# Editing a minibinder against Stage 0 sporulation protein M

The surface this binder covers is an exposed β-strand, with its neighbouring strands and loops, on Stage 0 sporulation protein M from Kurthia. The target sequence may represent a single domain of that protein, and the binder has 75 residues.

Target sequence: MYTTKIVKDEMEITTIVDQAEVAFGENLSGTVYIEGCEDEAKIDFIQLEVVRKDRITGDEKTLLKHDIQMVGNVKSKQAEMIVFEIVPDDRWMEEPTTSELILRTSLQLFGEEIMRAEDNFVYNNQ

Starting binder: MKRERKPLRRKFYRLTDDNGNTFYIKATVYEVIYLDDDGKLRDKYILTTQYRSDDDDDDIDDLVFKFLRKILREL

The predicted pose of the binder on its target:
């Protein structure tokens, strides 16, 4: 099960992936949850990145970015759910024996340093 | 539990920089109806964008965000 979390003060950003082992040709899908945010206008963006990482050197290559932006400044303590679907491409299968795929969540609040959480997922485990 | 949201608008954009490089962006705008702290129904919008990243790019995030601000002014 894939779940990552970013915690800032009372706010929690949780990324849950439906299936952490993604079959060839199927989308990487899931949900980003935003909880405890008193003022959504403080969120500049949330970004999901698909990253290929070399297991030996640690070199990373970002393959795809999926950005989430809130439009309309609304103060609400209700949890927010944002569904995502990321379509794979041929680069997800490159170097399968020496690299791993990572889904990375980044939170940028205005005037603050970016915060990140990440974990591995598997593509085409046939 | 997932909360189902219908996309209000989904468009594909092709951006070309000054060097002739082409970037493809999938943009989706969702309308979300929620209760504010006073118990009143309100609307907000969530914009999602998805694009490929290449090895040689500088941080294209700024280019994409600048373009998206132009799109948002038309909403």
């Amino acid at each position: 099960m894939y779940t990552t979390k970013i915690v800032k003060d009372e706010m929690e950003i949780t990324t849950i992936v439906d299936q952490a082992e993604v079959a060839f040709g199927e989308n990487l899908s899931g949900t980003v949850y935003i909880e405890g945010c008193e003022d959504e206008a403080k969120i500049d963006f949330i970004q999901l990145e698909v990253v290929r990482k070399d297991r030996i050197t640690g070199d990373e290559k970002t393959l795809l970015k999926h950005d989430i932006q809130m439009v309309g400044n609304v103060k609400s303590k209700q949890a927010e759910m944002i569904v995502f679907e990321i379509v794979p491409d041929d680069r997800w299968m490159e170097e399968p024996t020496t690299s791993e795929l990572i889904l990375r969540t980044s939170l940028q609040l205005f005037g603050e340093e970016i915060m990140r959480a990440e974990d591995n997922f598997v593509y085409n485990n046939q | 539990m997932k909360r189902e949201r219908k996309p209000l608008r989904r468009k594909f954009y092709r951006l070309t920089d000054d060097n002739g490089n082409t970037f493809y962006i999938k943009a989706t705008v969702y309308e979300v109806i929620y209760l504010d702290d006073d118990g009143k129904l309100r609307d907000k919008y969530i914009l999602t964008t998805q694009y490929r990243s290449d090895d040689d790019d500088d941080d294209i995030d700024d280019l994409v965000f600048k373009f998206l601000r132009k799109i948002l002014r038309e909403l």

The structures and the effects on binding all come from prediction, so they are presumably sensible estimates, but none is a measurement.

In the starting design, the binder's third strand lies alongside the target's strand. Binder Tyr45, Leu47, Thr49, Tyr51 and Ser53 make backbone hydrogen bonds with target Val71, Gln69, Asp67, Lys65 and Leu63, respectively. The binder's first two strands reach target Val74, Ser76 and Glu80, and its helix meets target Lys65 and Val71. Each mutant is made from the best design so far and compared with it.

## K2W and S53I

Problem: What happens with tryptophan in the binder's first strand and isoleucine just past its third?

Solution: Computed binding goes up, and both edits are carried forward. Binder position 2 has no stable target contact before or after. Ile53 keeps the serine's backbone bonds to target Leu63 and Arg91 and its packing on Thr62 and Lys65, and adds packing on Leu63. The larger nonpolar side chain is a plausible cause, though neither edit is tested alone.

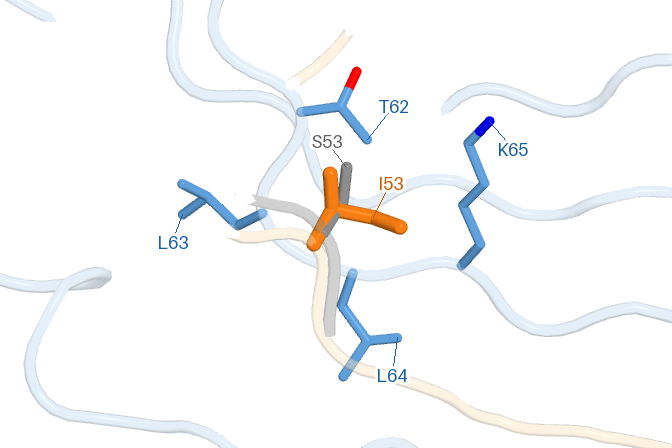
S53I beside target Thr62, Leu63 and Lys65, with the old side chain gray, the new one orange and target residues blue. Only one of the repeated predictions is pictured each time, with dashes for its possible hydrogen bonds; the text counts only contacts that most of the models share.

## Y45K, I53L and F65Y

Problem: How does the binder fare with lysine in its third strand, leucine in the next loop and tyrosine in its helix?

Solution: Computed binding goes down sharply, and the model cannot place the binder reliably. Beforehand, binder Tyr45 rests on target Val71, binder Ile53 on target Leu63 and its neighbours, and binder Phe65 on target Phe45 and Asp67. A charged lysine may suit the valine poorly, but any of these edits could be responsible.

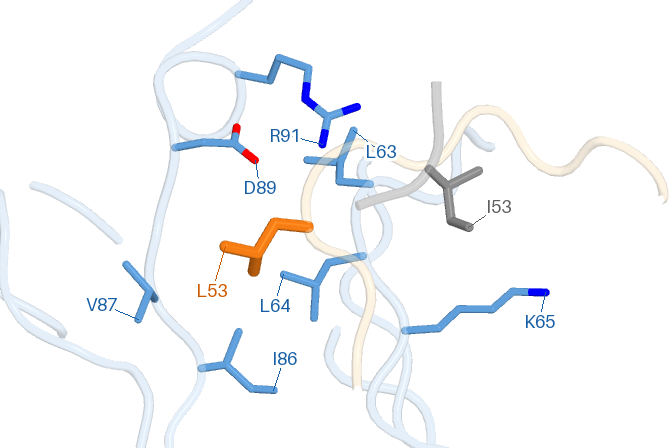
I53L laid onto the earlier design's pose, near target Leu63, Lys65 and Arg91.

## W2N and I46F

Problem: What follows from asparagine near the binder's N-terminus and phenylalanine in its third strand?

Solution: Computed binding goes down, so neither edit stays. Binder Asn2 only grazes target Gln78. Binder Phe46 packs against target Met70 and Ile82, whereas the isoleucine lies against Glu80. Nonpolar partners should suit a ring, so the contacts do not readily explain the loss.

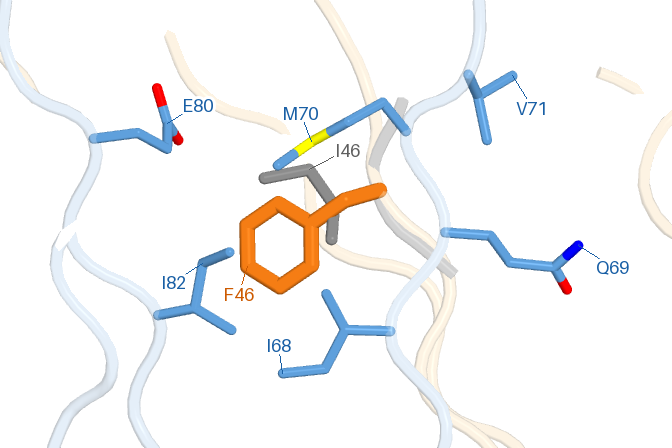
I46F with target Met70, Glu80 and Ile82.

## T48Y

Problem: What does a large aromatic residue do midway along the binder's third strand?

Solution: It sends computed binding down and is discarded. Binder Thr48 only brushes target His66, Asp67, Ile68 and Ile82, while tyrosine packs on both isoleucines. Binder Leu68 also gains contact with target Gln69. However, binder Ile46 leaves target Glu80, and binder Gln50 loses its bond to the backbone of target Glu85. The ring may gain its contacts by displacing its neighbours.

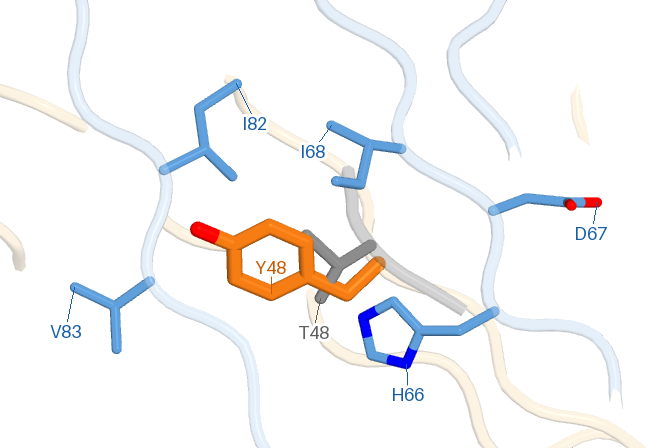
T48Y among target His66, Ile68 and Ile82.

## K44P and R69N

Problem: How does replacing two basic binder residues, in the third strand and the helix, affect the design?

Solution: Computed binding goes down for this mutant, which is set aside. Binder Lys44 forms salt bridges with target Glu40 and Glu80, while proline keeps only the packing on Val74. Asn69 gives up the arginine's salt bridge to target Asp44, and binder Gln50 again loses target Glu85. Losing charge pairs is a likely cost, and proline also fits strands poorly.

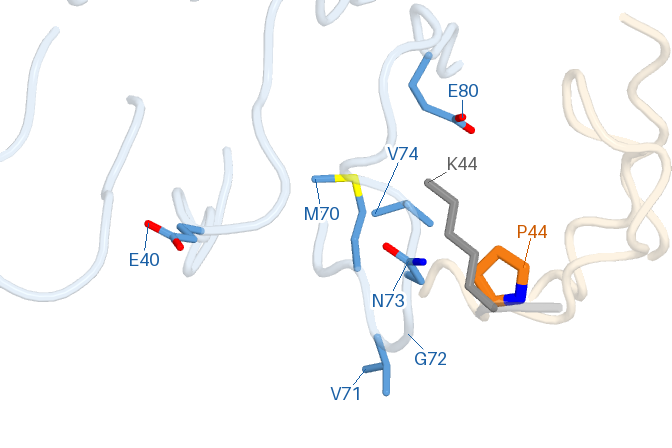
K44P near target Glu40, Val74 and Glu80.

## Y45F

Problem: What is the effect of removing a tyrosine hydroxyl from the binder's third strand?

Solution: Computed binding stays about level, and the tyrosine is retained. The new phenylalanine keeps the backbone bond to target Val71 but no longer packs on it. Binder Ile46 gains target Ile82, while binder Phe65 loses target Phe45. The hydroxyl appears dispensable.

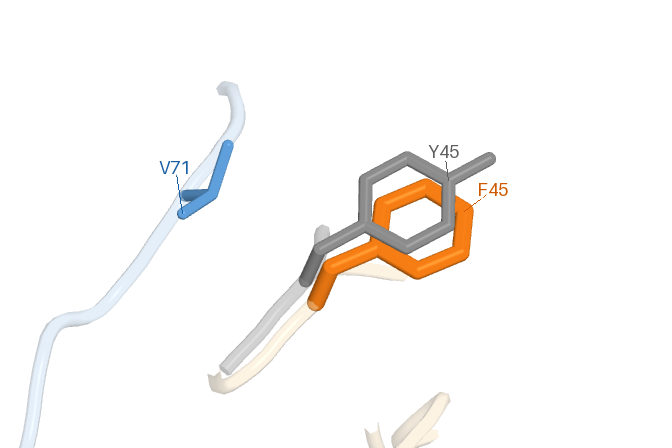
Y45F beside target Val71.

## R52L and D54N

Problem: What if two charged residues where the binder's third strand turns into a loop become neutral?

Solution: There is little change in computed binding, and the edits are not kept. Binder Arg52 pairs with target Asp89 but also lies against the like-charged Arg91. Leucine trades both for packing on target Leu64, so gains and losses may cancel. Binder position 54 stays marginal, and binder Arg3 loses a bond to the backbone of target Ala79.

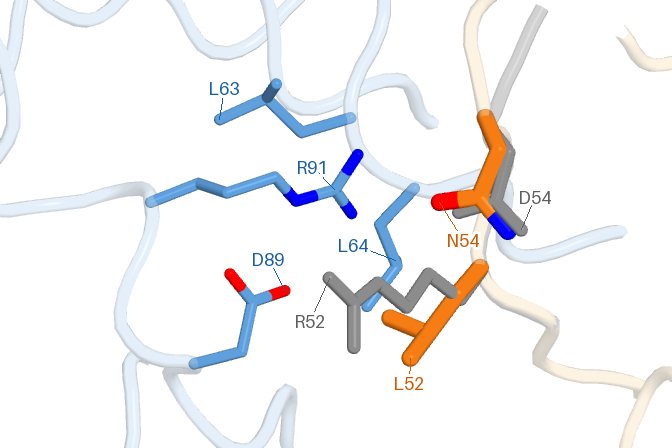
R52L and D54N near target Leu64, Asp89 and Arg91.

## F65A

Problem: How does the design respond when a ring on the binder's helix shrinks to a methyl group?

Solution: Computed binding holds roughly steady, and the best design so far stands. Alanine gives up the packing on target Phe45 and Asp67. Binder Ile46, Tyr51 and Asp61 also lose contacts, while binder Trp2 gains target Met81. The ring evidently contributes little overall, despite touching the target.

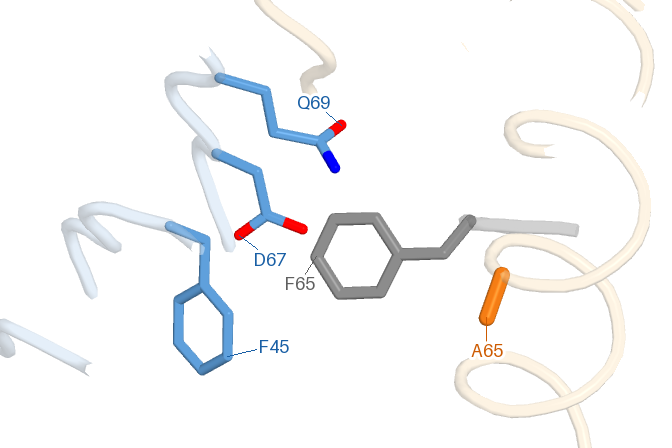
F65A with target Phe45, Asp67 and Gln69.

## Y51M, I53Y and F65N

Problem: What comes of editing the binder's third strand, the following loop and the helix together?

Solution: Down goes computed binding, and the mutant is dropped. The backbone bonds survive, but binder Met51 lacks the tyrosine's packing on target Lys65 and hydrogen bond to Asp67. Binder Tyr53 loses target Thr62 and Leu63, and binder Asn65 has no lasting contact. Since alanine is tolerated at binder position 65, the other two edits are likelier causes.

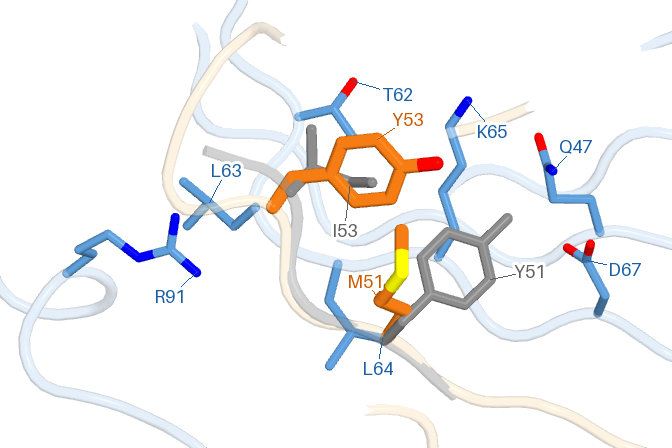
I53Y and Y51M along target Thr62, Leu63, Lys65 and Asp67.

## V32A and I46P

Problem: What do alanine in the binder's second strand and proline in its third produce?

Solution: Computed binding goes far down, so both are rejected. Binder Ala32 loses a faint contact with target Glu80, and Pro46 packs on target Ile82 in place of Glu80. Binder Thr48 and Gln50 gain packing, but binder Arg3 loses target Ala79 and Glu80, and binder Arg5 loses Met81. Proline may distort the strand, or the smaller alanine may loosen the binder's sheet.

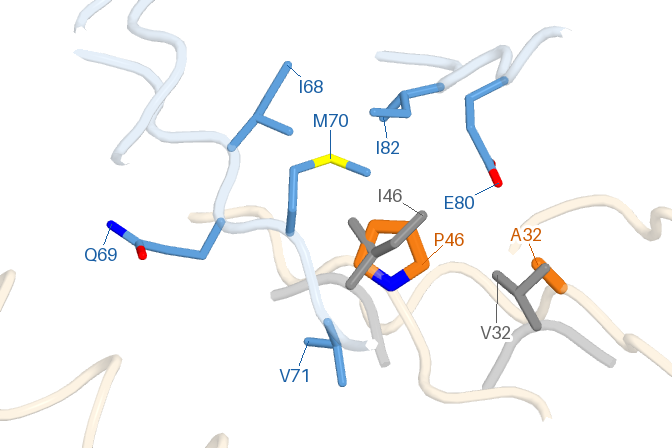
I46P and V32A near target Met70, Glu80 and Ile82.

## M1G, R5K and Y34F

Problem: What results from a glycine N-terminus plus conservative swaps in the binder's first two strands?

Solution: This mutant takes computed binding up and becomes the best design so far. Binder Gly1 makes less contact with target Gln78 than methionine does. Lys5 preserves the links to target Glu80 and Met81, and Phe34 still packs on target Val74. Binder Lys44 and Ile46 gain packing on target Glu40 and Ile82, respectively. The region may settle more closely, but no single edit can take the credit.

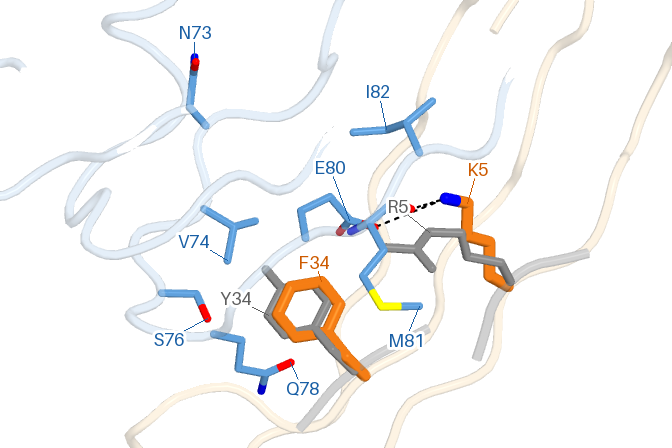
R5K and Y34F with target Val74, Glu80 and Met81.

## T48Y on the updated binder

Problem: How does tyrosine at binder position 48 behave alongside the newly adopted edits?

Solution: Computed binding goes down steeply, and threonine stays. The tyrosine packs only on target Ile82, while binder Ile46 loses both Glu80 and Ile82. Both tests of this edit disturb Ile46, which suggests there is too little room for a ring.

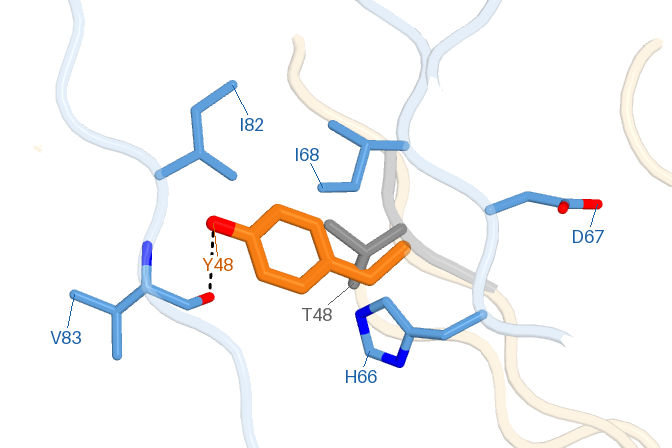
T48Y beside target His66, Ile68 and Ile82.

## G1A, K44N and Y51L

Problem: What happens with alanine at the binder's N-terminus and shorter side chains near each end of its third strand?

Solution: The combination brings computed binding down and is not adopted. Binder Ala1, like glycine, just skims target Gln78. Asn44 bonds to the backbone of target Val74 but forfeits the salt bridges to Glu40 and Glu80. Leu51 keeps only its backbone bond to target Lys65. Either loss could matter, and new packing between binder Ile53 and target Leu64 does not compensate.

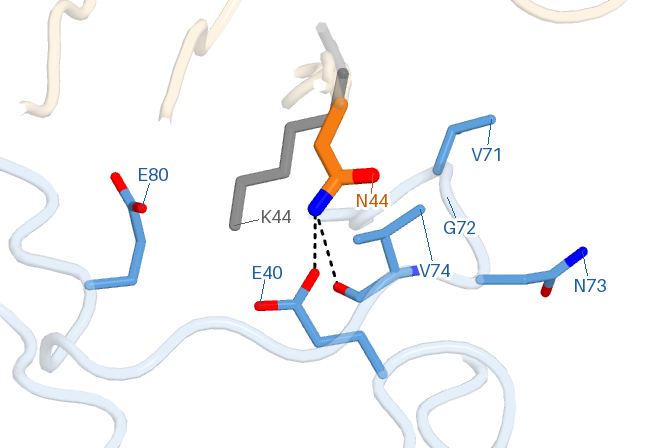
K44N near target Glu40, Val74 and Glu80.

## R3L, D37R and Y51Q

Problem: What follows when the binder loses a charge in its first strand, reverses one in a loop and takes glutamine in its third strand?

Solution: Computed binding goes a long way down, leaving no dependable pose, and the edits are discarded. Leucine cannot reproduce binder Arg3's salt bridge with target Glu80. Arg37 puts positive charge where the aspartate grazes target Lys77, and Gln51 removes the ring from target Lys65. Their separate effects are unknown.

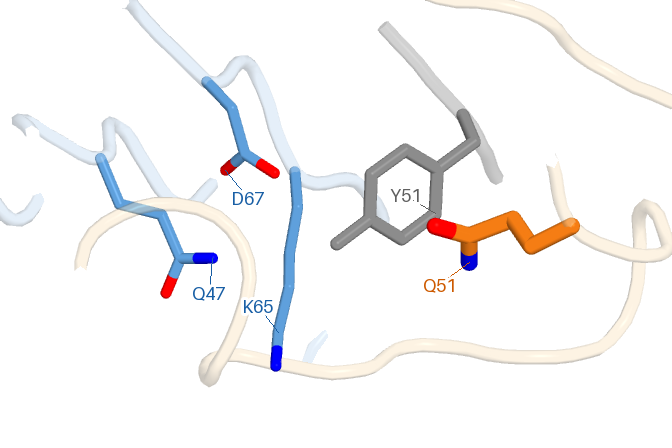
Y51Q overlaid on the earlier design's pose, with target Gln47, Lys65 and Asp67.

## Q50N

Problem: What does shortening an amide side chain in the binder's third strand by one carbon do?

Solution: That alone drives computed binding sharply down, and the binder's placement becomes uncertain. Binder Gln50, which is retained, packs on target Leu64 and Ile86 while hydrogen bonding to His66 and the backbone of Glu85. Asparagine has the same amide but probably lacks the reach to satisfy these partners together.

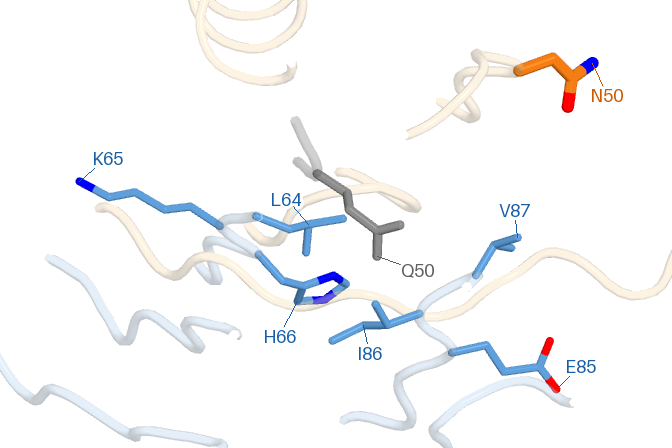
Q50N laid onto the earlier design's pose, among target Leu64, His66, Glu85 and Ile86.

## Q50K and R52N

Problem: What if the positive charge in this stretch of binder strand moves from position 52 to 50?

Solution: Computed binding again goes far down, with no trustworthy pose, so the mutant is dropped. Lysine has length but cannot accept hydrogen bonds as glutamine does, and it would bring charge against target Leu64 and Ile86. Binder Asn52 cannot form the salt bridge to target Asp89. Position 50 is the stronger suspect, since Arg52 has already been replaced with little effect.

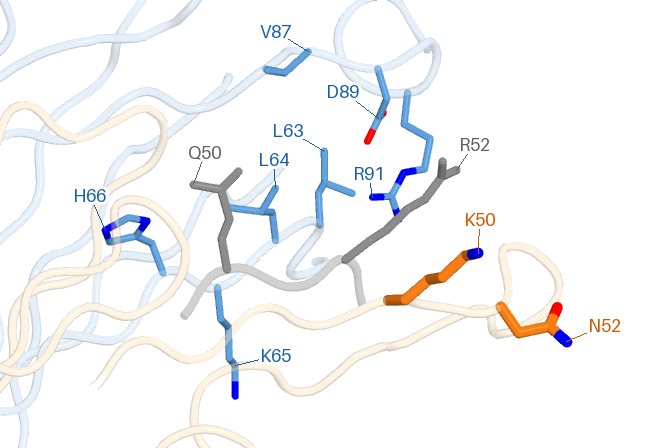
Q50K and R52N placed on the earlier design's pose, near target Leu64, His66 and Asp89.

## Q50N and R52N

Problem: How does the binder fare with asparagine at both positions?

Solution: The pair pushes computed binding heavily down and is rejected, with the pose again unresolved. Q50N has a similarly large effect alone, so the likely loss of binder Gln50's links to target His66 and Glu85 could suffice. R52N offers no rescue.

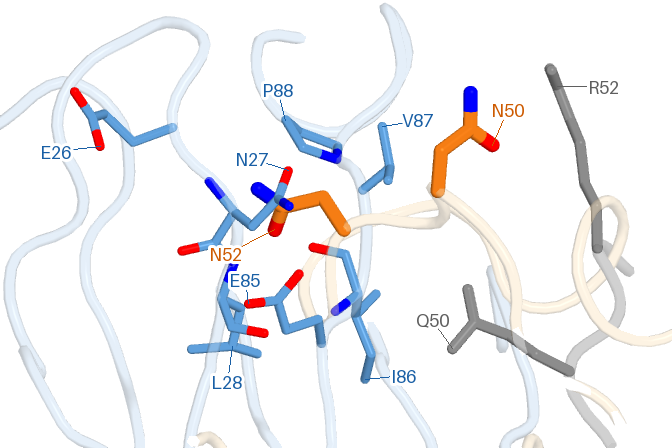
Q50N and R52N overlaid on the earlier design's pose, with target Glu85, Ile86 and Val87.

## L68R

Problem: What happens when a leucine on the binder's helix becomes arginine?

Solution: Computed binding goes up, and the edit joins the best design so far. Binder Leu68 makes only slight contact with target Gln69. Arginine packs on that residue, hydrogen bonds to it and forms a salt bridge with target Asp67, although binder Arg52 stops packing on target Arg91. A long, positive side chain appears to match this polar, acidic patch.

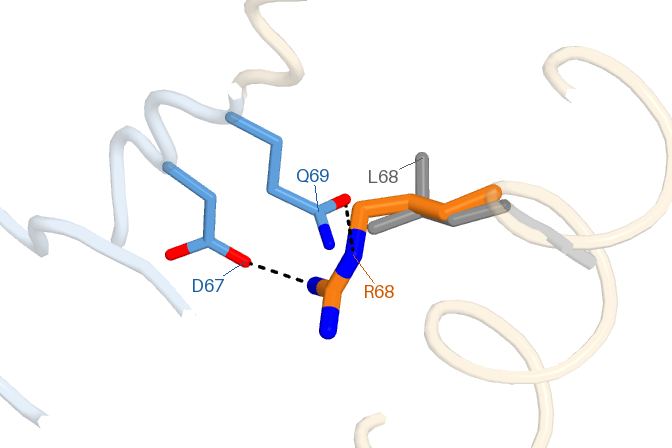
L68R with target Asp67 and Gln69.

## L41E

Problem: What is the effect of glutamate early in the binder's third strand?

Solution: Computed binding goes down by a wide margin, with no reliable pose, and leucine stays. Binder Leu41 has no persistent target contact, so the interface does not explain this. The leucine may support the binder's own fold.

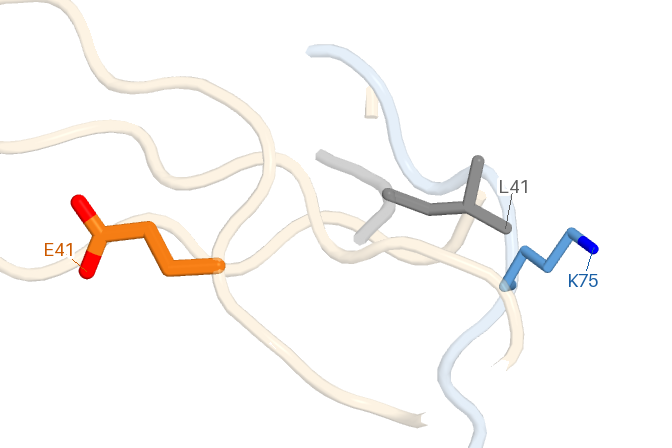
L41E laid onto the earlier design's pose, near target Lys75.

## The final design

The best design overall is the L68R mutant, which also carries M1G, K2W, R5K, Y34F and S53I. Its computed binding is far above that of the start, and its interface is predicted with confidence.

Final binder: GWREKKPLRRKFYRLTDDNGNTFYIKATVYEVIFLDDDGKLRDKYILTTQYRIDDDDDDIDDLVFKFRRKILREL

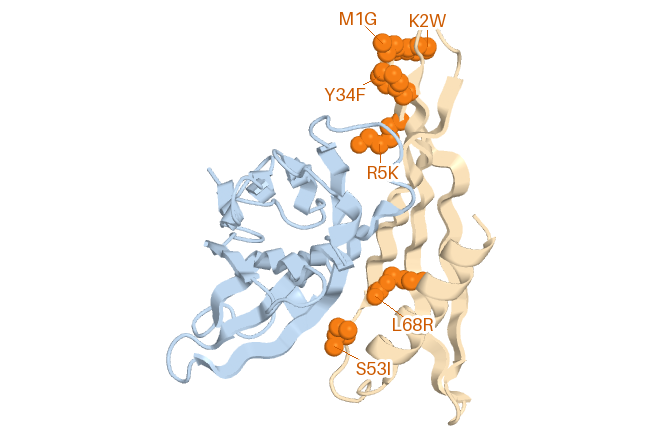
The whole final complex, with the target pale blue, the binder pale orange and side chains that differ from the start as orange spheres.

## What this target wants from a binder

The predictions favor a binder strand paired with the target from Leu63 to Val71, with glutamine at binder position 50 reaching target Leu64, His66, Glu85 and Ile86. They also favor a small residue such as threonine at binder position 48, and arginine at 68 facing target Asp67 and Gln69.

With less certainty, because the edits come in groups, they favor isoleucine at binder positions 46 and 53, and tyrosine at 51 against target Lys65 and Asp67. The same caution applies to positive side chains at binder positions 3, 5 and 44, which meet target Glu80 and, for Lys44, Glu40 too. Phenylalanine at binder position 45, leucine at 52 and alanine at 65 appear tolerated.

The predictions argue against shortening binder Gln50, crowding position 48 with a ring, placing glutamate at 41 and, probably, putting proline in the pairing strand.